# Reading a minibinder interface on a CHRD domain

The surface covered by the binder was made mostly of loops, with a little of an adjoining strand. It belongs to a CHRD domain-containing protein from Burkholderiales, and an 87-residue helical minibinder lay across it, using mainly its first two helices.

Target sequence: MLTACSGGGALSSNTLTASLNGAQEIPPNASAATANGMATVDMATQVLTATVTSTGMAGTAAHIHNGAPGTNGPVVFPLTETPAGSGRWSTTVTLSGEELHLLQSGNYYFNIHSLIFPNGEIRGQIMARQPTRGGY

Starting binder: SEEKRAAEEARGAFLERLLRMPVISRHELNQLKKGVELNFSGEAKEKYMAIIKRLEDIMDKENPEEPKAIRKLKALVREMLKVLEAQ

Here is the predicted structure of the unmutated complex.
Amino acid sequence: MLTACSGGGALSSNTLTASLNGAQEIPPNASAATANGMATVDMATQVLTATVTSTGMAGTAAHIHNGAPGTNGPVVFPLTETPAGSGRWSTTVTLSGEELHLLQSGNYYFNIHSLIFPNGEIRGQIMARQPTRGGY
Amino acid sequence: SEEKRAAEEARGAFLERLLRMPVISRHELNQLKKGVELNFSGEAKEKYMAIIKRLEDIMDKENPEEPKAIRKLKALVREMLKVLEAQ
Repeated sequence: MLTACSGGGALSSNTLTASLNGAQEIPPNASAATANGMATVDMATQVLTATVTSTGMAGTAAHIHNGAPGTNGPVVFPLTETPAGSGRWSTTVTLSGEELHLLQSGNYYFNIHSLIFPNGEIRGQIMARQPTRGGY
Repeated sequence: SEEKRAAEEARGAFLERLLRMPVISRHELNQLKKGVELNFSGEAKEKYMAIIKRLEDIMDKENPEEPKAIRKLKALVREMLKVLEAQ
């Protein structure tokens, strides 16, 4: 088992999350659809597993894009809905060093498209979990 | 341009997704209708709305989970794809 051990620990995985809604689109929209996204990186292999589960919409495509909050950016990775119509989107890819850096710096976001909003119905930045307040 | 291209790609993607689904639900039909109302125009919009009315009639009268209804609904979706391809 290759897990963290005494003496400082090896990194084995890093998990980031996203909350998707229409208010984060550019321009914002009033869609009632929402989604929760998760991105887990195996730090030893740099394999990303990304998942998004949406409700209240009929998605036609989903992607990870490169763009800071408040900006639109290019597609980096497409996601696949499995099964069709389920609202469950996923991908597994090996990240380059630059892609890992962009992901961990908050520059990647999930976006889900629809027939009603072809450029994007709901969007959410992929962010590392924040340390809780109160820890000094 | 990019907005129009995205809309055209979304049309095909939506219809092909319906064909891959085991069962087409009322939710999916409502999303299709709203998308066509908002983002389609001209003669194509009229053709899609006519087919959507036929889809609605089937869903109002039959159980969309029954094999015969599924075949009818998907045949109409294929008609919509032909309209899209003719543009």

Every structure and outcome here came from computational prediction, and none was measured in a lab. Each round placed mutations on the template, meaning the best binder so far, and was judged against it.

## Round 1: A6T + A10Q + Q31W + G35E

In the starting binder, A6 lay against target P118, A10 against L115 and Q31 against A58, while G35 grazed target L115 and I116. With A6->T + A10->Q + Q31->W + G35->E, predicted binding fell far below the template's. The variant could not be placed reliably on the target. Every mutation added bulk, so crowding was plausible, though no single one could be blamed.

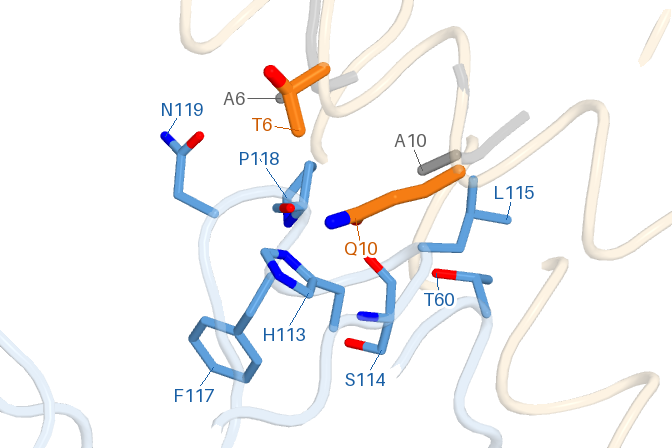
A10->Q and A6->T, overlaid on the template's pose near target T60, L115 and P118, with old side chains gray, new ones orange and target residues blue. Only one of the repeated predictions is pictured each time, with dashes for its possible hydrogen bonds; a bond that most other predictions lack is treated as absent in the text.

## Round 2: E2N + E3D + A13E + E28Q

E2->N + E3->D + A13->E + E28->Q altered the fringe, where E2 and E3 brushed target N119, A13 brushed T60 and E28 brushed A58. Predicted binding went down sharply, and no dependable pose emerged. Such faint original contacts did not explain the loss.

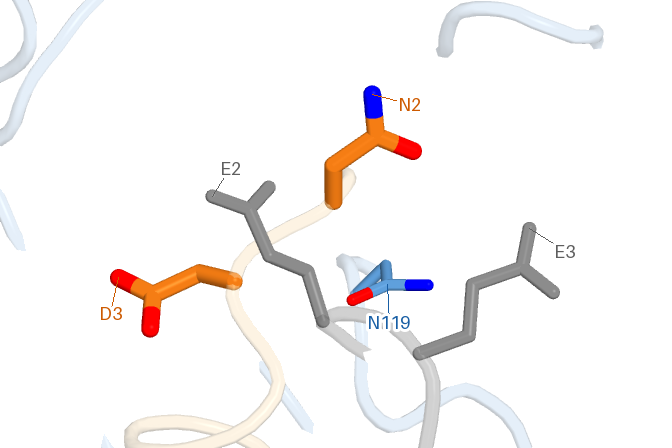
E3->D and E2->N, overlaid on the template's pose beside target N119.

## Round 3: F40Y

Binder F40, in the loop after helix 2, rested on target L115. The F40->Y variant was predicted to be a much weaker binder. Tyrosine only skimmed L115, perhaps because its hydroxyl was hard to accommodate near a nonpolar contact.

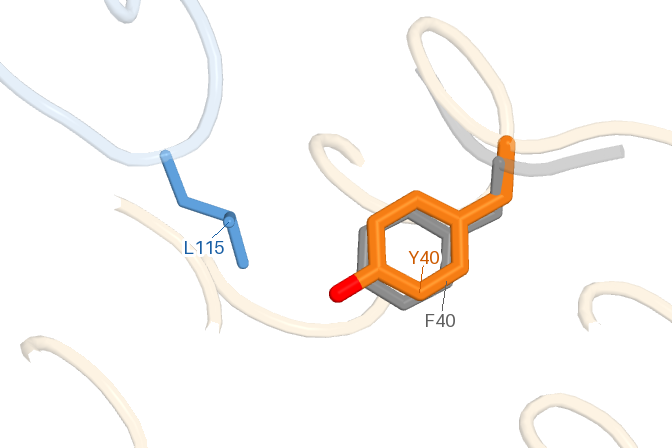
F40->Y beside target L115.

## Round 4: E28L

E28->L replaced a helix 2 glutamate that just reached target A58. The model expected the variant to bind far less strongly and found no convincing placement for it. The contacts offered no clear reason.

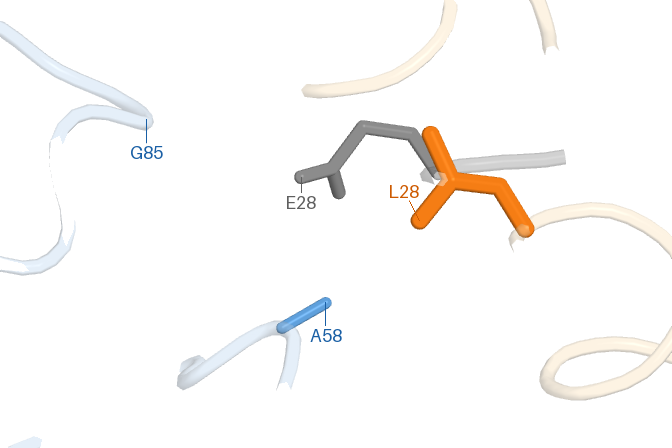
E28->L near target A58 and G85.

## Round 5: H27V

Binder H27, on helix 2, leaned on target M57. With H27->V, predicted affinity decreased steeply. Valine kept no consistent contact with the target, and binder F40 also came off target L115. A short, branched side chain probably could not replace the ring's surface.

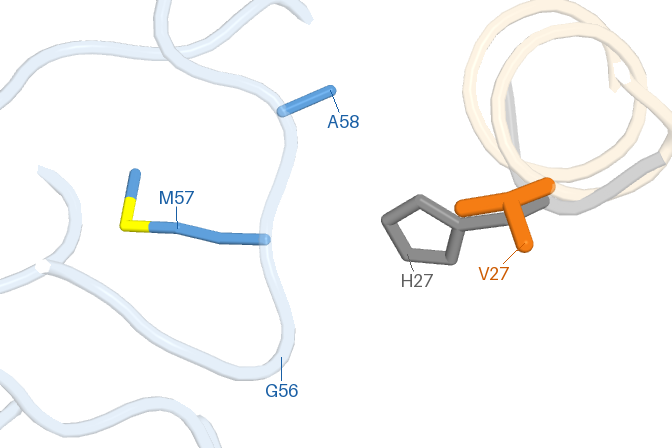
H27->V by target G56, M57 and A58.

## Round 6: H27R

H27->R put a long, charged side chain in place of the same histidine against target M57. It made the binder much less sticky in the prediction. Arginine only grazed target G56 and M57. Together with the valine result, this suggested that the compact ring mattered more than reach.

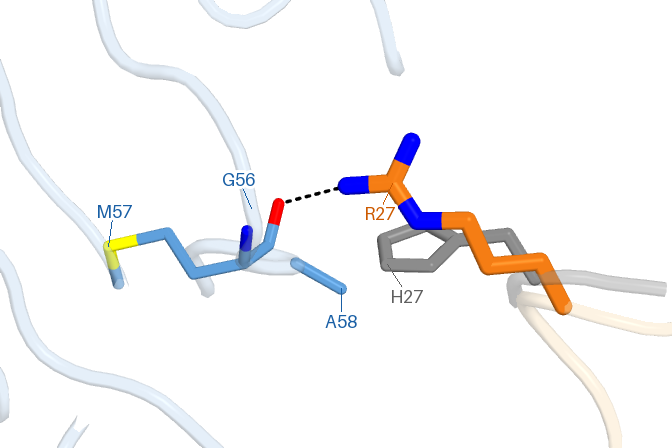
H27->R by target G56, M57 and A58.

## Round 7: R11Q + R17Q + R20K + Q31N

Binder R11 lay on target L115, R20 brushed A84 and Q31 met A58. Binder R17 touched target A58, hydrogen-bonded to the G59 backbone and formed a salt bridge with E81. The set R11->Q + R17->Q + R20->K + Q31->N badly underperformed the template in predicted binding.

Q17 kept the backbone bond but made only a neutral hydrogen bond to target E81. Q11 and N31 made glancing contacts, and K20 nothing lasting. Binder A10 gained target T60 and P118, and binder L38 gained I116, but F14 left target A58 and M21 left A84 and G85. Losing the salt bridge may have loosened that end, although the round did not isolate it.

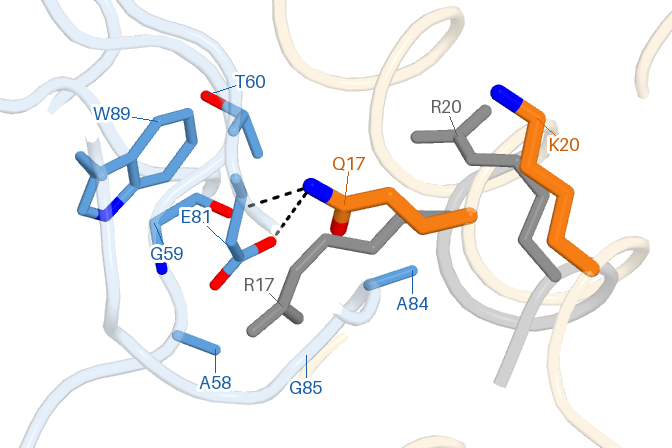
R17->Q and R20->K near target G59, E81, A84 and G85.

## Round 8: M21N

Binder M21, in the loop after helix 1, covered target A84 and G85. With M21->N, computed binding dropped a long way, leaving no trustworthy pose. A short amide was probably a poor cover for this small nonpolar patch.

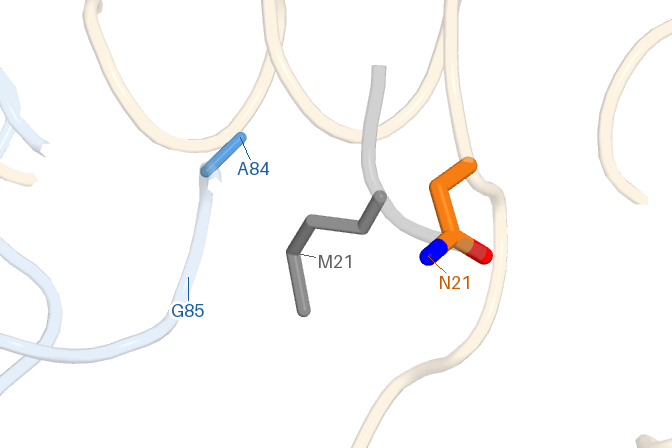
M21->N, overlaid on the template's pose at target A84 and G85.

## Round 9: M21Q

M21->Q offered target A84 and G85 a side chain nearer to methionine's length. The variant was predicted to be a far weaker binder than the template, and its position was uncertain. Since both amides fared poorly, methionine's nonpolar character seemed to matter.

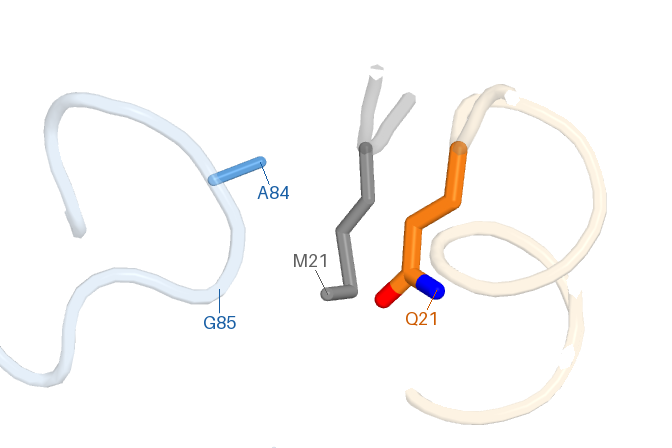
M21->Q at target A84 and G85.

## Round 10: A10F

Binder A10, on helix 1, sat against target L115. The A10->F variant was expected to bind much less strongly, and the model settled on no pose. Helix 1 probably ran too close to the target here to admit a ring.

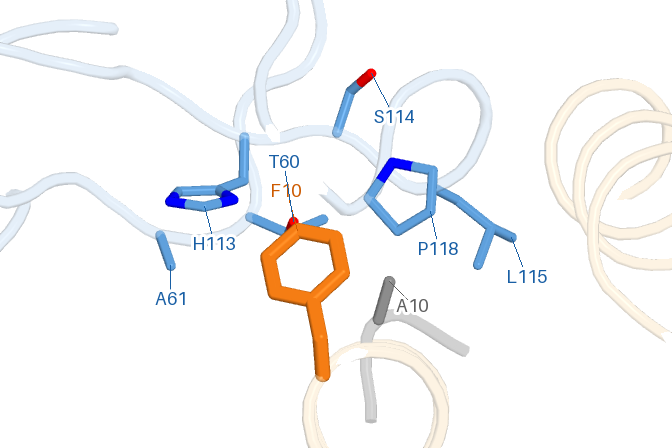
A10->F among target T60, H113, L115 and P118.

## Round 11: R11L

R11->L exchanged the arginine lying on target L115 for an uncharged side chain. Predicted affinity increased, and the variant became the template. L11 kept the contact with L115, while binder A10 gained target P118 and binder F40 lost L115. Leucine likely suited a hydrophobic neighbor better, with no charge to keep solvated.

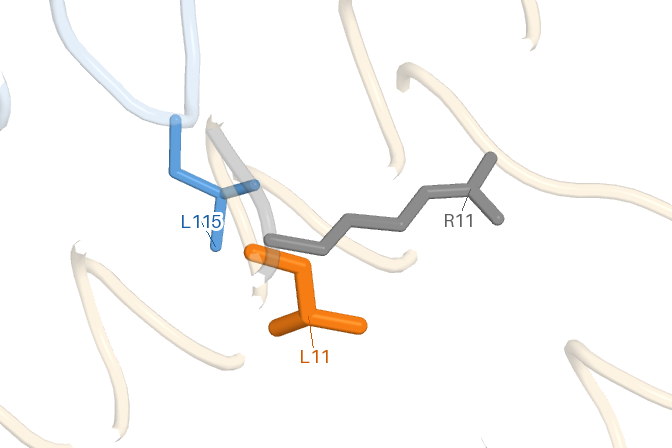
R11->L against target L115.

## Round 12: L11M + F14M + Q31F + A75K

Binder L11 touched target L115, F14 spanned A58, T60 and L115, and Q31 met A58. Binder A75, on helix 4, had no regular contact. L11->M + F14->M + Q31->F + A75->K made the binder stickier in the prediction, and all four mutations were carried forward.

M11 stayed on target L115, M14 held A58 and T60 but not L115, and K75 remained clear of the target. F31 spread across target G56, M57 and A58. That wider coverage was an attractive explanation, but the gain belonged to the set.

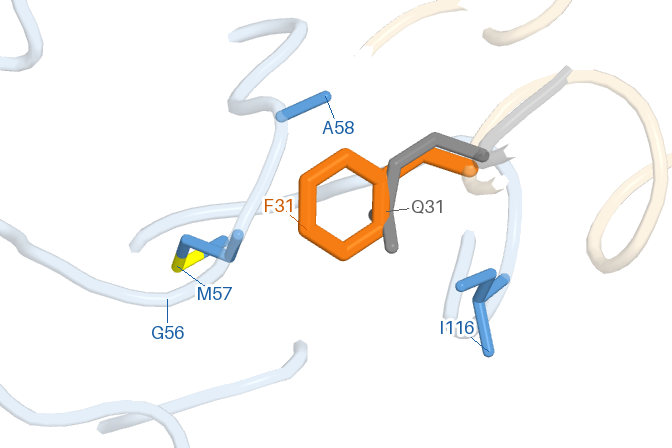
Q31->F near target G56, M57, A58 and I116.

## Round 13: A7T

In this template, binder A7 only brushed target L115 and P118. A7->T roughly matched it in predicted binding and was not kept. Threonine made the same light contacts, suggesting a little spare room but nothing to gain.

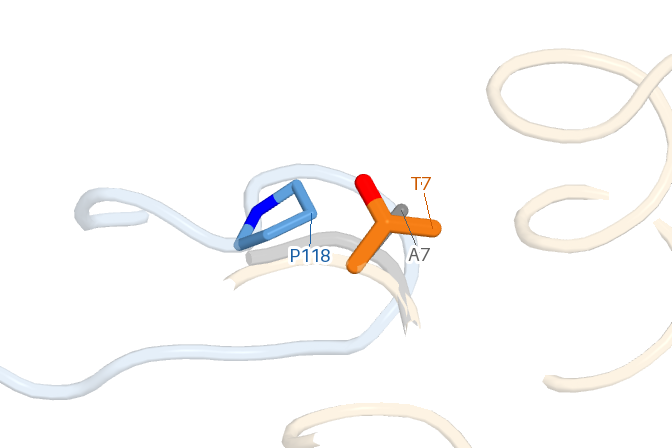
A7->T beside target P118.

## Round 14: F31I

F31->I replaced the ring covering target G56, M57 and A58 with a branched aliphatic group. Predicted binding went down. I31 reached only A58, and renewed contact between binder M14 and target L115 did not compensate. This supported a real contribution from phenylalanine, probably through its broad, flat face.

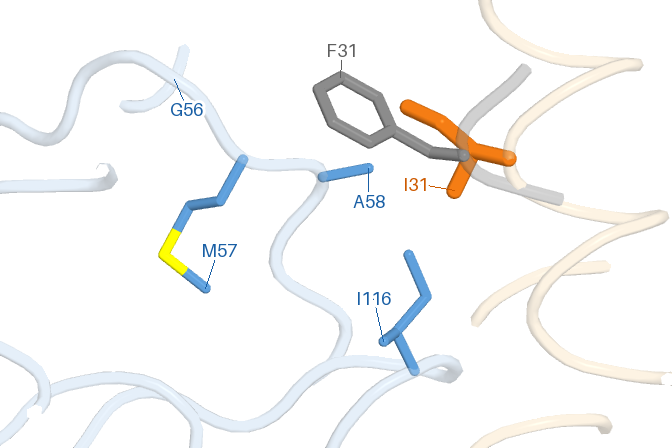
F31->I near target G56, M57, A58 and I116.

## Round 15: G35S

Binder G35, within helix 2, grazed target L115 and I116. The G35->S variant was modelled as a much weaker binder, with no reliable pose. Glycine usually destabilizes a helix, but here it probably allowed a close approach that even serine obstructed. Glutamate may have done the same in round 1.

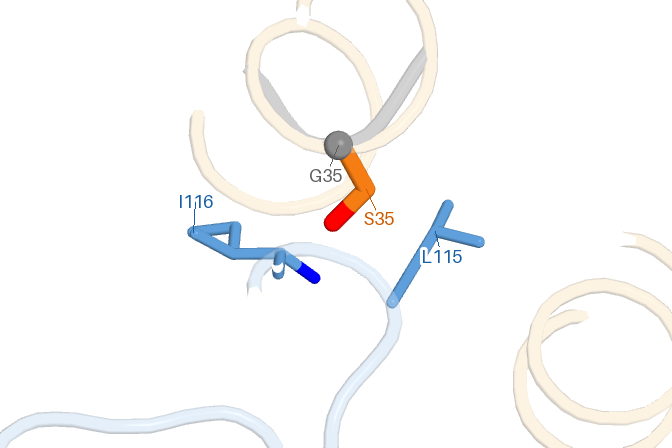
G35->S, overlaid on the template's pose by target L115 and I116.

## Round 16: N30D + R54K + M59A + E66S

N30->D + R54->K + M59->A + E66->S changed binder positions on helix 2, helix 3 and a loop, none in regular contact with the target. The variant was predicted to bind about as strongly as the template, which was retained. The new residues also stayed off the target, consistent with that indifference.

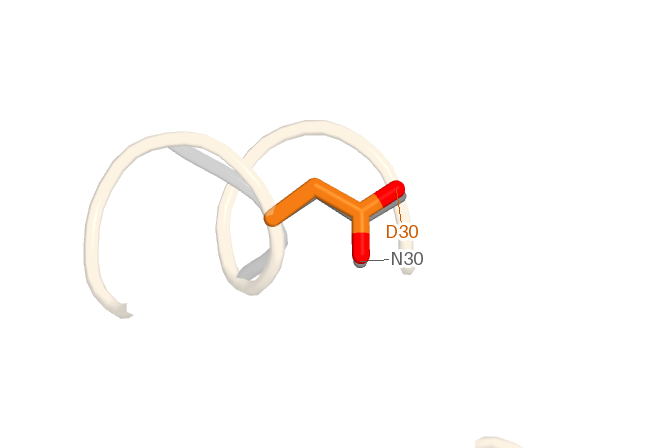
N30->D, with no target residue near enough to be drawn.

## Round 17: N39Y

Binder N39 hydrogen-bonded to the backbone of target L115 and I116 and rested against P118. With N39->Y, predicted affinity decreased. Tyrosine lay on I116 and P118 and kept the I116 bond, and binder L38 also reached I116, but the bond to L115 disappeared. Extra nonpolar contact apparently did not make up for the amide's fit to the backbone.

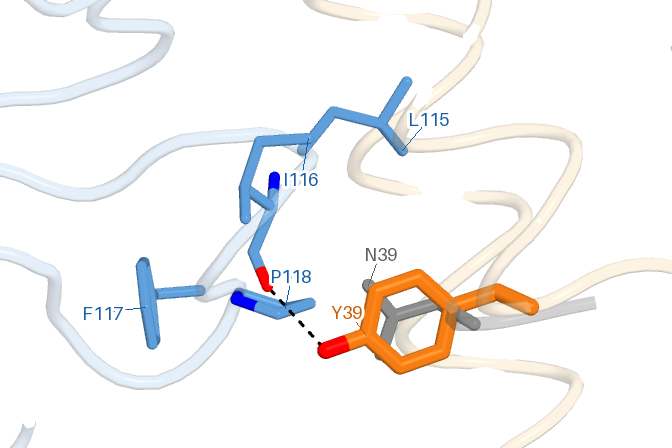
N39->Y along target L115, I116, F117 and P118.

## Round 18: M11Y + A13L + R17N + K34W

Binder M11 lay on target L115, A13 on T60 and K34 on I116. Binder R17 touched target A58 and G85 and held its bonds to G59 and E81. M11->Y + A13->L + R17->N + K34->W left the binder far less sticky in the prediction, with no credible pose. Added bulk or removal of the salt bridge could have been responsible.

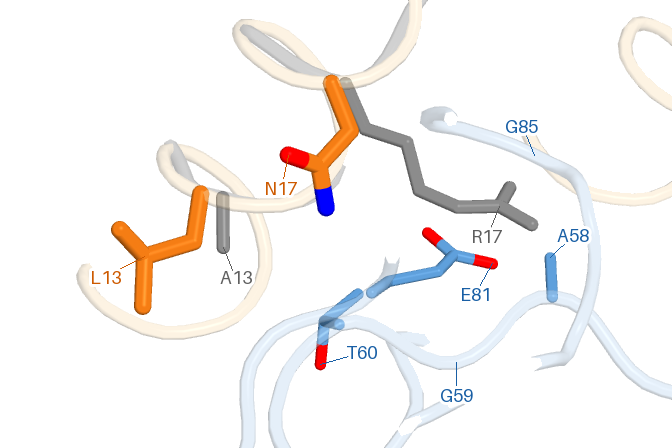
R17->N and A13->L, overlaid on the template's pose near target G59, T60 and E81.

## What this target wants

The best design was the round 12 template, which differed from the start by R11->M + F14->M + Q31->F + A75->K. Its interface was modelled with confidence, and its predicted binding was far better than the starting design's.

Final binder: SEEKRAAEEAMGAMLERLLRMPVISRHELNFLKKGVELNFSGEAKEKYMAIIKRLEDIMDKENPEEPKAIRKLKKLVREMLKVLEAQ

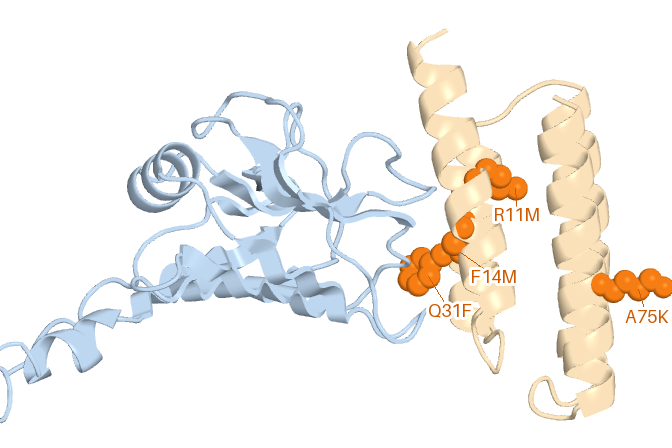
The whole final complex, with the target pale blue, the binder pale orange and side chains that differ from the start as orange spheres.

The predictions favored nonpolar cover for the target's loops: leucine or methionine at binder 11 and phenylalanine at 40 around target L115, phenylalanine at 31 across G56 to A58, and methionine at 21 over A84 and G85. Binder M14 on target A58 and T60, and K34 on I116, also lined the interface, though neither was tested alone.

They also favored keeping particular polar residues. Binder N39 matched the backbone of target L115 and I116, and H27 and E28 were best left alone. Binder R17 tied target G59 to E81, although it was only ever changed alongside other residues.

The main things to avoid, on these predictions, were added bulk at binder A10 or G35, amides at 21 and tyrosine at 39 or 40.